Mutating a nanobody against a Lachnospiraceae acyl-CoA thioesterase

The target is an acyl-CoA thioesterase from Lachnospiraceae.

Target sequence: MTKEEIKARVESNGFAKHIGIEILEADQGHAAGRIVLAPIHGNPIGSIHGGCIFTLVDTIAGTAFVSTGKSCTTLSSNIDFLNAAIKSKVLTARAEPVRIGNHIAVFDVRVTDERNVLIARASVTFYVLNSK

Starting nanobody, numbered sequentially along its chain: DVQLVESGGGLVQPGGSLRLSCAYSGSISNIHIVDWYRQAPGKERELVAGIIRRSGGKADSTNYADSVKGRFTISRDSAKNTVYLQMNSLKPEDTAVYYCNAKKEEDFRRIDYWGQGTQVTVSS

Predicted starting complex, target first:
């Protein structure tokens, strides 16, 4: 898929669009995307909702996988929230393939803020589906 | 490559105003974040204000250090590839070299570019 087609796929996802996920790059099993943080992303104590960070992770890992020309569904994910994003302005997720097999694919995702503080790290596992 | 040139610094009395400019040129596509930092003698460089361009025609997102909120305003003129810092109600504590920083996303990496700085002196 082209970068434009990949961006359109994310724009058609109502939840990703609502959160404000922006795709920065996507090619050959790699992807980068970001959220410019706003009050809607925060929890009552001023840090960023873990679910918001997870949505970014899941979306960028899926984007990385579809950039290989295959389709997928999420099987499982594990995420570690390593630092609070209390004064962060932008969260950037970068996904890299660990293994792309015929049936299972695994991606590592790192989330950093604008100062390169590591906010979260995740592993996302996909079932490989038939290509369309 | 990206080049940043700051201008607009100078000497001003307490309560005065200055407008700093950061003009950027070169490979400027994918520059989404521009920040102003300052460094007083013997101190670490600190963030003063930032401006983030958002996709889809959304208004820019701005942020400020607590010490300058209500006195400083950051803005962007995309036609001139310039970010401004309007500094009002200046205090002696604002005396510093002010630096422009631009962040570019390229090849799955963040690249930071820095200007050479412009001196602001507030004294009576």

All structures here are computed, and the effect of each mutation is read from a predicted interface rather than measured.

What happens when the nanobody's Glu105, in CDR3, is mutated with Glu105→Trp? The variant is predicted to bind worse than the starting design. Glu105 rests against the target's Leu24 and forms a salt bridge with its Arg94, both on strands. With tryptophan, the complex cannot be modelled with confidence. Losing the charge pair may matter, as may fitting a bulky double ring into the space, but there is no reliable structure to decide between them. The starting design remains the running best.

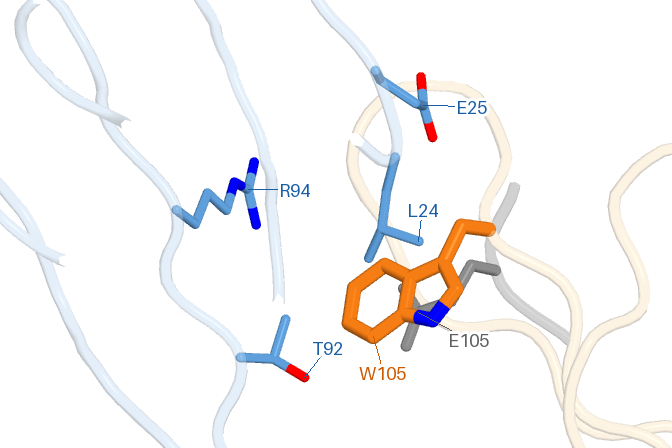
Glu105→Trp near the target's Leu24, Glu25, Thr92 and Arg94, with the old side chain in gray, the new one in orange and target residues in blue. Each close-up shows one of several predicted models, with close polar atoms joined by dashes; the description keeps to bonds found in a majority of the models.

How does the pair Ile52→Thr/Glu105→Gln fare? It too is predicted to bind worse, and is dropped. Ile52, in CDR2, lies against the target's Val36 and Val90, a natural match of branched hydrocarbon side chains. Threonine is smaller and more polar, while glutamine at 105 keeps the shape of glutamate without the charge that pairs with the target's Arg94. The variant has no dependable placement on the target, and because the mutations come together, neither can be singled out as the cause.

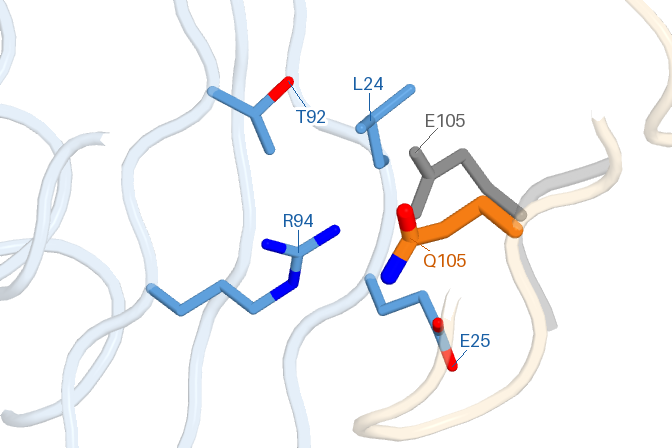
Glu105→Gln, with the variant laid onto the earlier pose beside the target's Leu24, Glu25, Thr92 and Arg94.

What does Asp107→Asn do in CDR3? This design is predicted to bind better and becomes the running best. Asp107 makes a backbone hydrogen bond to the target's Glu25, which also brings two negative charges close together. Asparagine is nearly the same shape but neutral, and it keeps the hydrogen bond. The likely benefit is that the repulsion goes away while the useful contact stays.

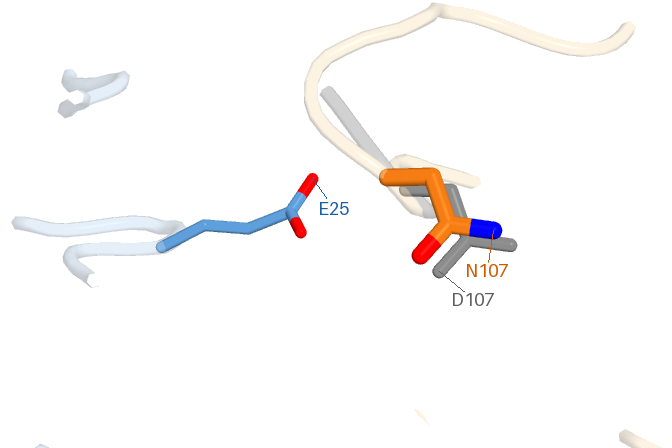
Asp107→Asn next to the target's Glu25.

With Asn107 in place, what is the effect of His32→Gln/Glu106→Ser? Predicted binding improves again, and both mutations are carried forward. In CDR1, Gln32 touches the target's Leu24 and Arg34 just as histidine did. In CDR3, Ser106 keeps the backbone hydrogen bond that glutamate made to the target's Glu25.

The contacts that change are nearby. The nanobody's Glu105 now reaches the target's Ala32, and its Phe108 gains contact with the target's Asp27 while losing a backbone hydrogen bond to Arg94. Removing another negative charge near Glu25 could help, but this step does not reveal which mutation is responsible.

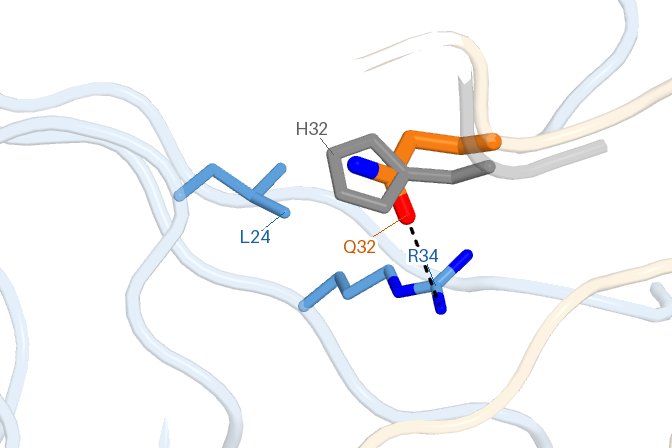
His32→Gln beside the target's Leu24 and Arg34.

How does the running best respond to Arg53→Asn/Glu105→Ser? The result is predicted to bind far worse, so both mutations are discarded. Arg53, in CDR2, hydrogen-bonds through the backbone to the target's Arg34. Glu105 by now lies against the target's Leu24, Glu25 and Ala32 and bridges to Arg94, although it also sits close to the like charge of Glu25. Serine would relieve that repulsion, but it is too short to cover the same surface and cannot form a salt bridge. No trustworthy complex emerges, and the share of each mutation in the loss is unknown.

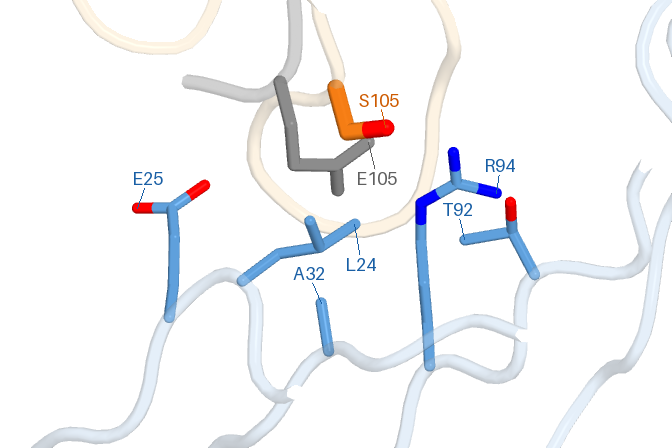
Glu105→Ser, with the variant placed on the earlier pose near the target's Leu24, Glu25, Ala32, Thr92 and Arg94.

What follows from Arg110→Gln, further along CDR3? Binding is predicted to be much worse, and the running best is unchanged. Arg110 donates a hydrogen bond to the backbone of the target's Glu114, in a loop. Glutamine can donate hydrogen bonds too, but it is shorter and uncharged, and the model no longer settles on a convincing arrangement. A modest polar side chain seems to offer this site too little.

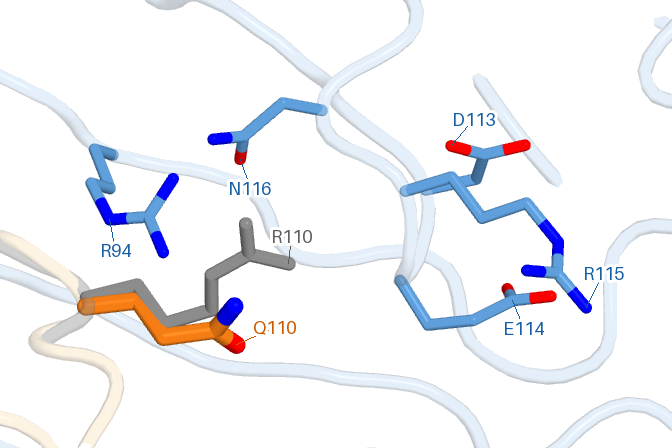
Arg110→Gln, with the variant overlaid on the earlier pose by the target's Arg94, Asp113, Glu114, Arg115 and Asn116.

And what about Arg110→Phe at the same position? Phenylalanine is predicted to bind better, and it joins the running best. The hydrogen bond to the target's Glu114 backbone gives way to a ring that lies against the target's Arg34, Val90 and Glu114, and residue 110 now makes a backbone hydrogen bond to Asn116. Long charged side chains have hydrocarbon stems, so even a polar-looking surface can cradle a ring.

The whole nanobody also shifts. Its Ile33 and Lys103 come to rest on the target's Glu114, and its Ile52 reaches Lys89. In exchange, its Gln32 leaves the target's Leu24 and Arg34, and its Arg53 loses the backbone hydrogen bond to Arg34. The gain probably reflects this new seating as well as the ring's own contacts.

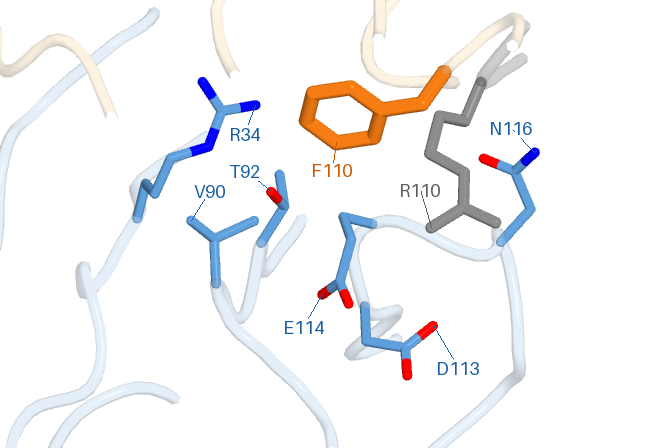
Arg110→Phe, with the old binder laid onto the new pose among the target's Arg34, Val90, Thr92, Asp113, Glu114 and Asn116.

In this shifted pose, what does Glu105→Tyr bring? It gives a design predicted to bind better, which takes over as the running best. Since the shift, Glu105 has been paired with the target's Arg34 rather than Arg94. Tyrosine gives up that salt bridge and lays its ring on the target's Leu24 and Thr92, strand residues whose methyl groups suit an aromatic face.

The target's Arg34 finds other partners: the nanobody's Gln32 now touches it and hydrogen-bonds to it, and the backbone bond from Arg53 returns. These gains apparently outweigh the loss of Phe108's contacts with the target's Leu24 and Glu25, and of Phe110's with Val90. The earlier tryptophan was tried in a different sequence and pose, so the two rings are not directly comparable.

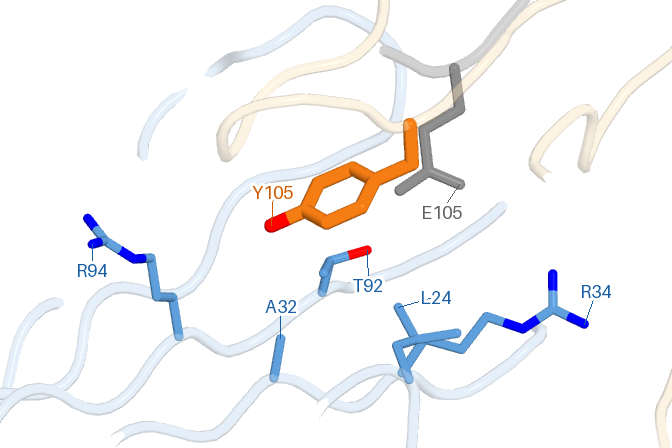
Glu105→Tyr among the target's Leu24, Ala32, Arg34, Thr92 and Arg94.

What comes of Arg53→Asp in CDR2? The predicted binding is far worse, and arginine stays. Arg53 makes a backbone hydrogen bond to the target's Arg34, whereas Asp53 makes one to Lys89 instead, and the nanobody moves on the target. An acid might look like a good partner for either basic residue, yet no salt bridge forms at this position. A side chain can evidently influence how a loop sits even when its contact runs through the backbone, though these contacts do not show how.

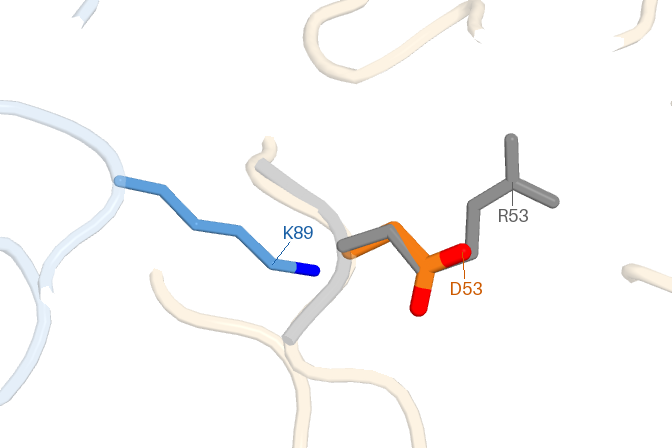
Arg53→Asp, with the old binder laid onto the new pose near the target's Lys89.

How does Phe110→Gln play out now that Tyr105 is present? This variant is predicted to bind much worse and is set aside. In the running best, Phe110 lies on the target's Asp113 and Glu114 and makes a backbone hydrogen bond to Asn116. Gln110 replaces all this with a hydrogen bond to the Glu114 backbone, and the nanobody's Ile33 loses touch with Glu114 as well.

New backbone hydrogen bonds from the nanobody's Asn107 and Phe108 to the target's Glu25, and a contact between its framework Asn63 and the target's Lys89, do not compensate. Glutamine has now fallen short of both arginine and phenylalanine, which suggests that a large side chain matters more here than that hydrogen bond.

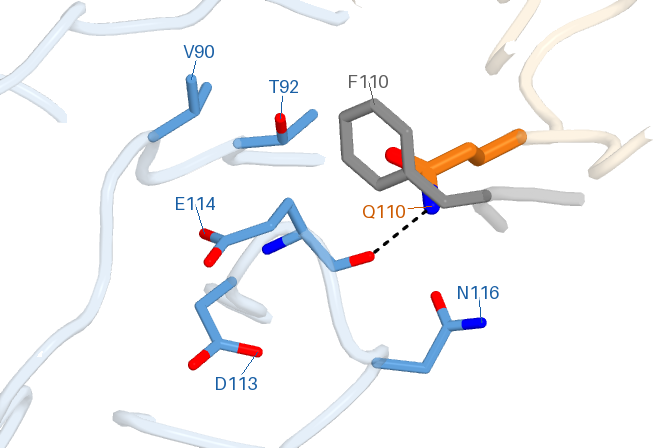
Phe110→Gln near the target's Val90, Thr92, Asp113, Glu114 and Asn116.

What is the consequence of Arg109→Ile, one residue away? Predicted binding drops sharply, so the running best keeps Arg109. The arginine rests against Asn116 in the target's loop, and with isoleucine the nanobody has no reliable docking position. That one contact does not explain so large a change. A short, branched, nonpolar side chain may suit the polar loop poorly, or it may alter the shape of CDR3.

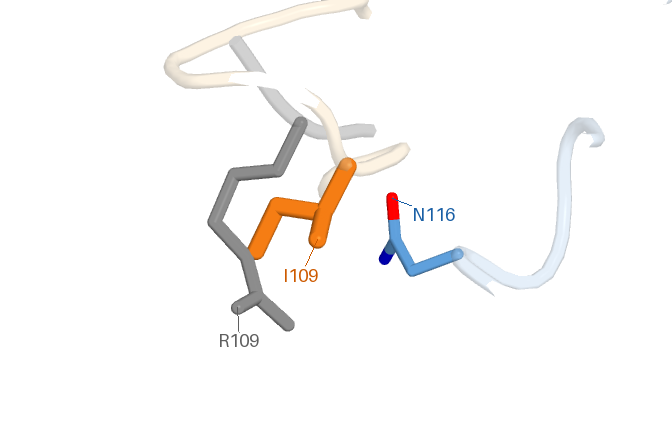
Arg109→Ile, with the variant set on the earlier pose beside the target's Asn116.

Turning to CDR1, what does Ile33→Asn do? The design is predicted to bind far worse, and the mutation is not kept. Ile33 nestles against the target's Val90 and Glu114, while asparagine only grazes Arg34. The pose shifts, breaking a salt bridge between the nanobody's Asp35 and the target's Lys89, along with the contacts of its Ile52 with Lys89 and its Lys103 with Glu114.

The nanobody's Tyr105 picks up the target's Glu25 and Ala32, and its Asn63 leans on Lys89, but that is not enough. The nonpolar contact at 33 appears to hold several neighbouring interactions in place.

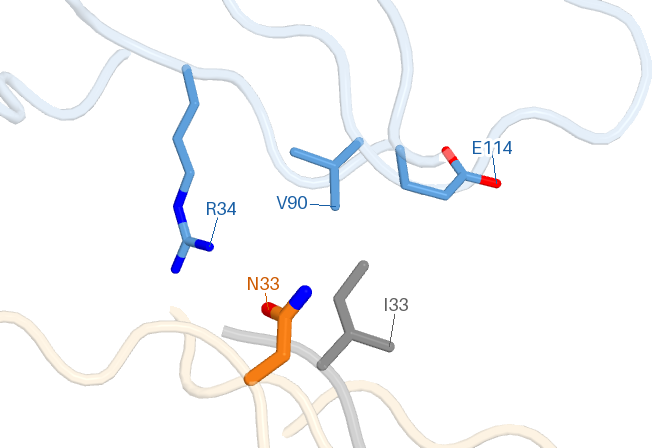
Ile33→Asn by the target's Arg34, Val90 and Glu114.

What happens with the exchange of rings in Tyr105→His? Histidine is predicted to bind much worse, so tyrosine stays. Tyr105 covers the target's Leu24 and Thr92, and the histidine variant yields only an uncertain model. Its smaller, more polar ring probably covers that patch less well. Being aromatic is apparently not sufficient at this position.

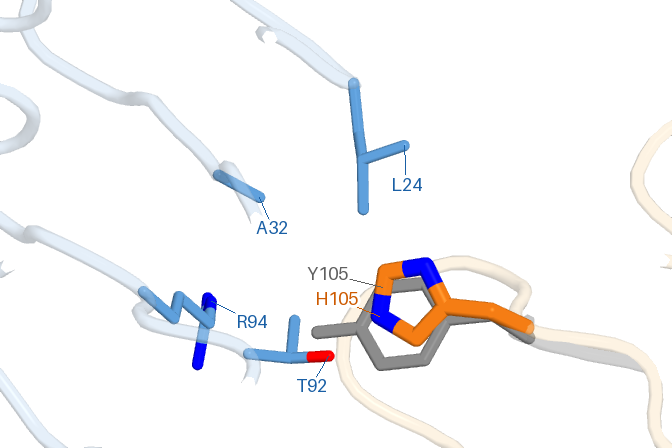
Tyr105→His, with the variant superimposed on the earlier pose near the target's Leu24, Ala32, Thr92 and Arg94.

How does Tyr105→Asn compare with the running best? It is also predicted to bind far worse and is rejected. Asparagine offers hydrogen-bonding groups but little nonpolar surface for the target's Leu24 and Thr92, and again no credible complex results. Taken with histidine, this suggests that in the present pose the site favors the reach and broad face of tyrosine.

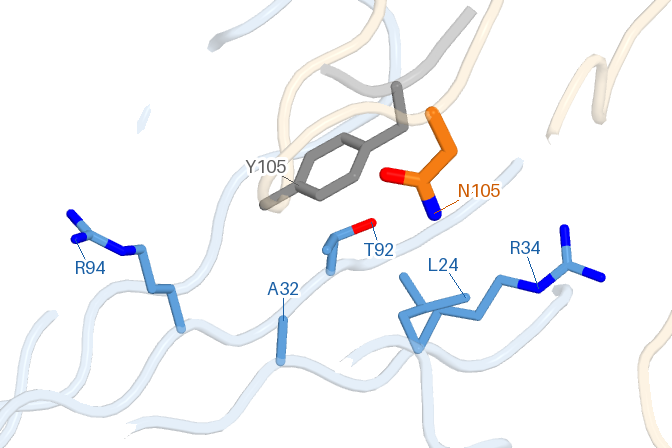
Tyr105→Asn, with the variant laid onto the earlier pose near the target's Leu24, Ala32, Arg34, Thr92 and Arg94.

Back in CDR2, what is the effect of Ile52→Met? The prediction is for much worse binding, and isoleucine is retained. Ile52 fits against the target's Val36, Lys89 and Val90. Methionine is also hydrophobic, but it is longer, unbranched and more flexible, and the variant cannot be placed with any certainty. The site may depend on shape as well as on nonpolar character.

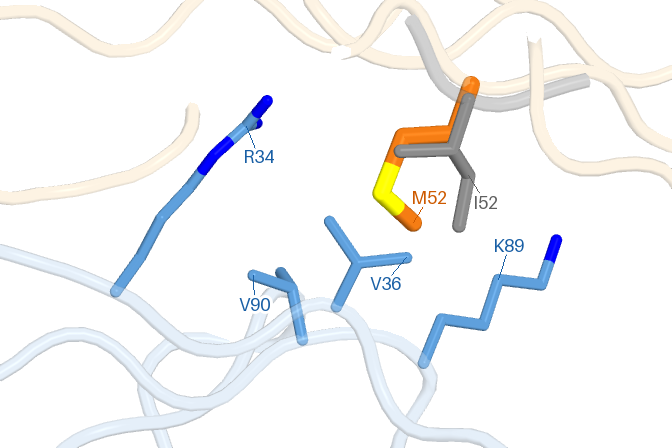
Ile52→Met, with the variant overlaid on the earlier pose by the target's Arg34, Val36, Lys89 and Val90.

What about Ile52→Leu, which only rearranges the same atoms? It is likewise predicted to bind far worse, leaving the running best as it is. Leucine branches one carbon further from the backbone than isoleucine, and no dependable model shows it taking over the contacts with the target's Val36, Lys89 and Val90. A need for a compact, nonpolar side chain branched close to the backbone would fit leucine, methionine and the earlier threonine, although threonine was never tried alone.

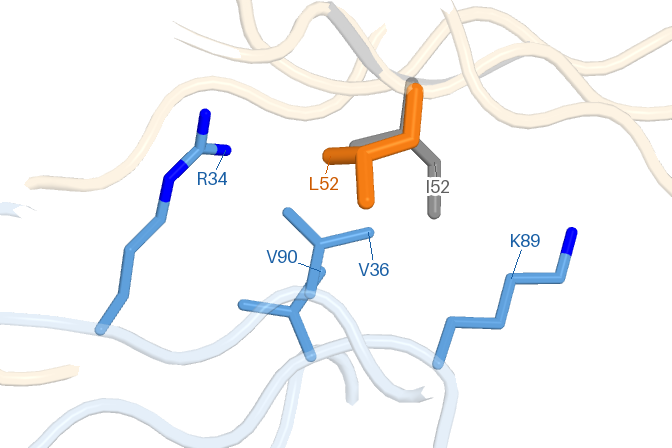
Ile52→Leu, with the variant placed on the earlier pose by the target's Arg34, Val36, Lys89 and Val90.

The best design overall carries His32→Gln/Glu105→Tyr/Glu106→Ser/Asp107→Asn/Arg110→Phe. It is predicted to bind far better than the starting nanobody, and its interface is modelled with confidence.

Final sequence: DVQLVESGGGLVQPGGSLRLSCAYSGSISNIQIVDWYRQAPGKERELVAGIIRRSGGKADSTNYADSVKGRFTISRDSAKNTVYLQMNSLKPEDTAVYYCNAKKYSNFRFIDYWGQGTQVTVSS

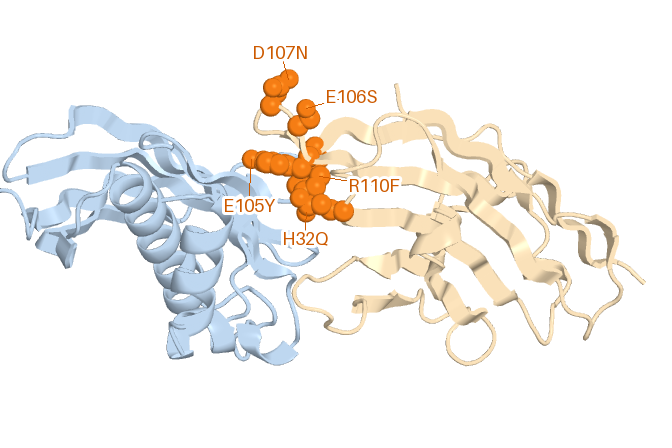
The whole final complex, with the target in pale blue, the nanobody in pale orange and the side chains that differ from the start as orange spheres.

On this target, the predictions favor well-fitted nonpolar and aromatic side chains set among polar contacts. The nanobody's Ile33 and Ile52 cover the target's Val90 and Val36, its Tyr105 lies on Leu24 and Thr92, and its Phe110 lies on Asp113 and Glu114. Around them, the nanobody's Gln32 and the backbone at Arg53 hold the target's Arg34, and its Arg109 meets Asn116. The modelled complex also has the nanobody's Asp35 and Asn63 engaging the target's Lys89, its Ser55 bonding to Glu22 and its Phe108 resting on Arg94, though none of these was mutated.

The predictions favor a neutral residue over an acid at 107, where the loop can approach the target's Glu25. They argue against smaller polar side chains at 33, 105 and 110, against aspartate at 53 and isoleucine at 109, and against even close hydrophobic substitutes for Ile52.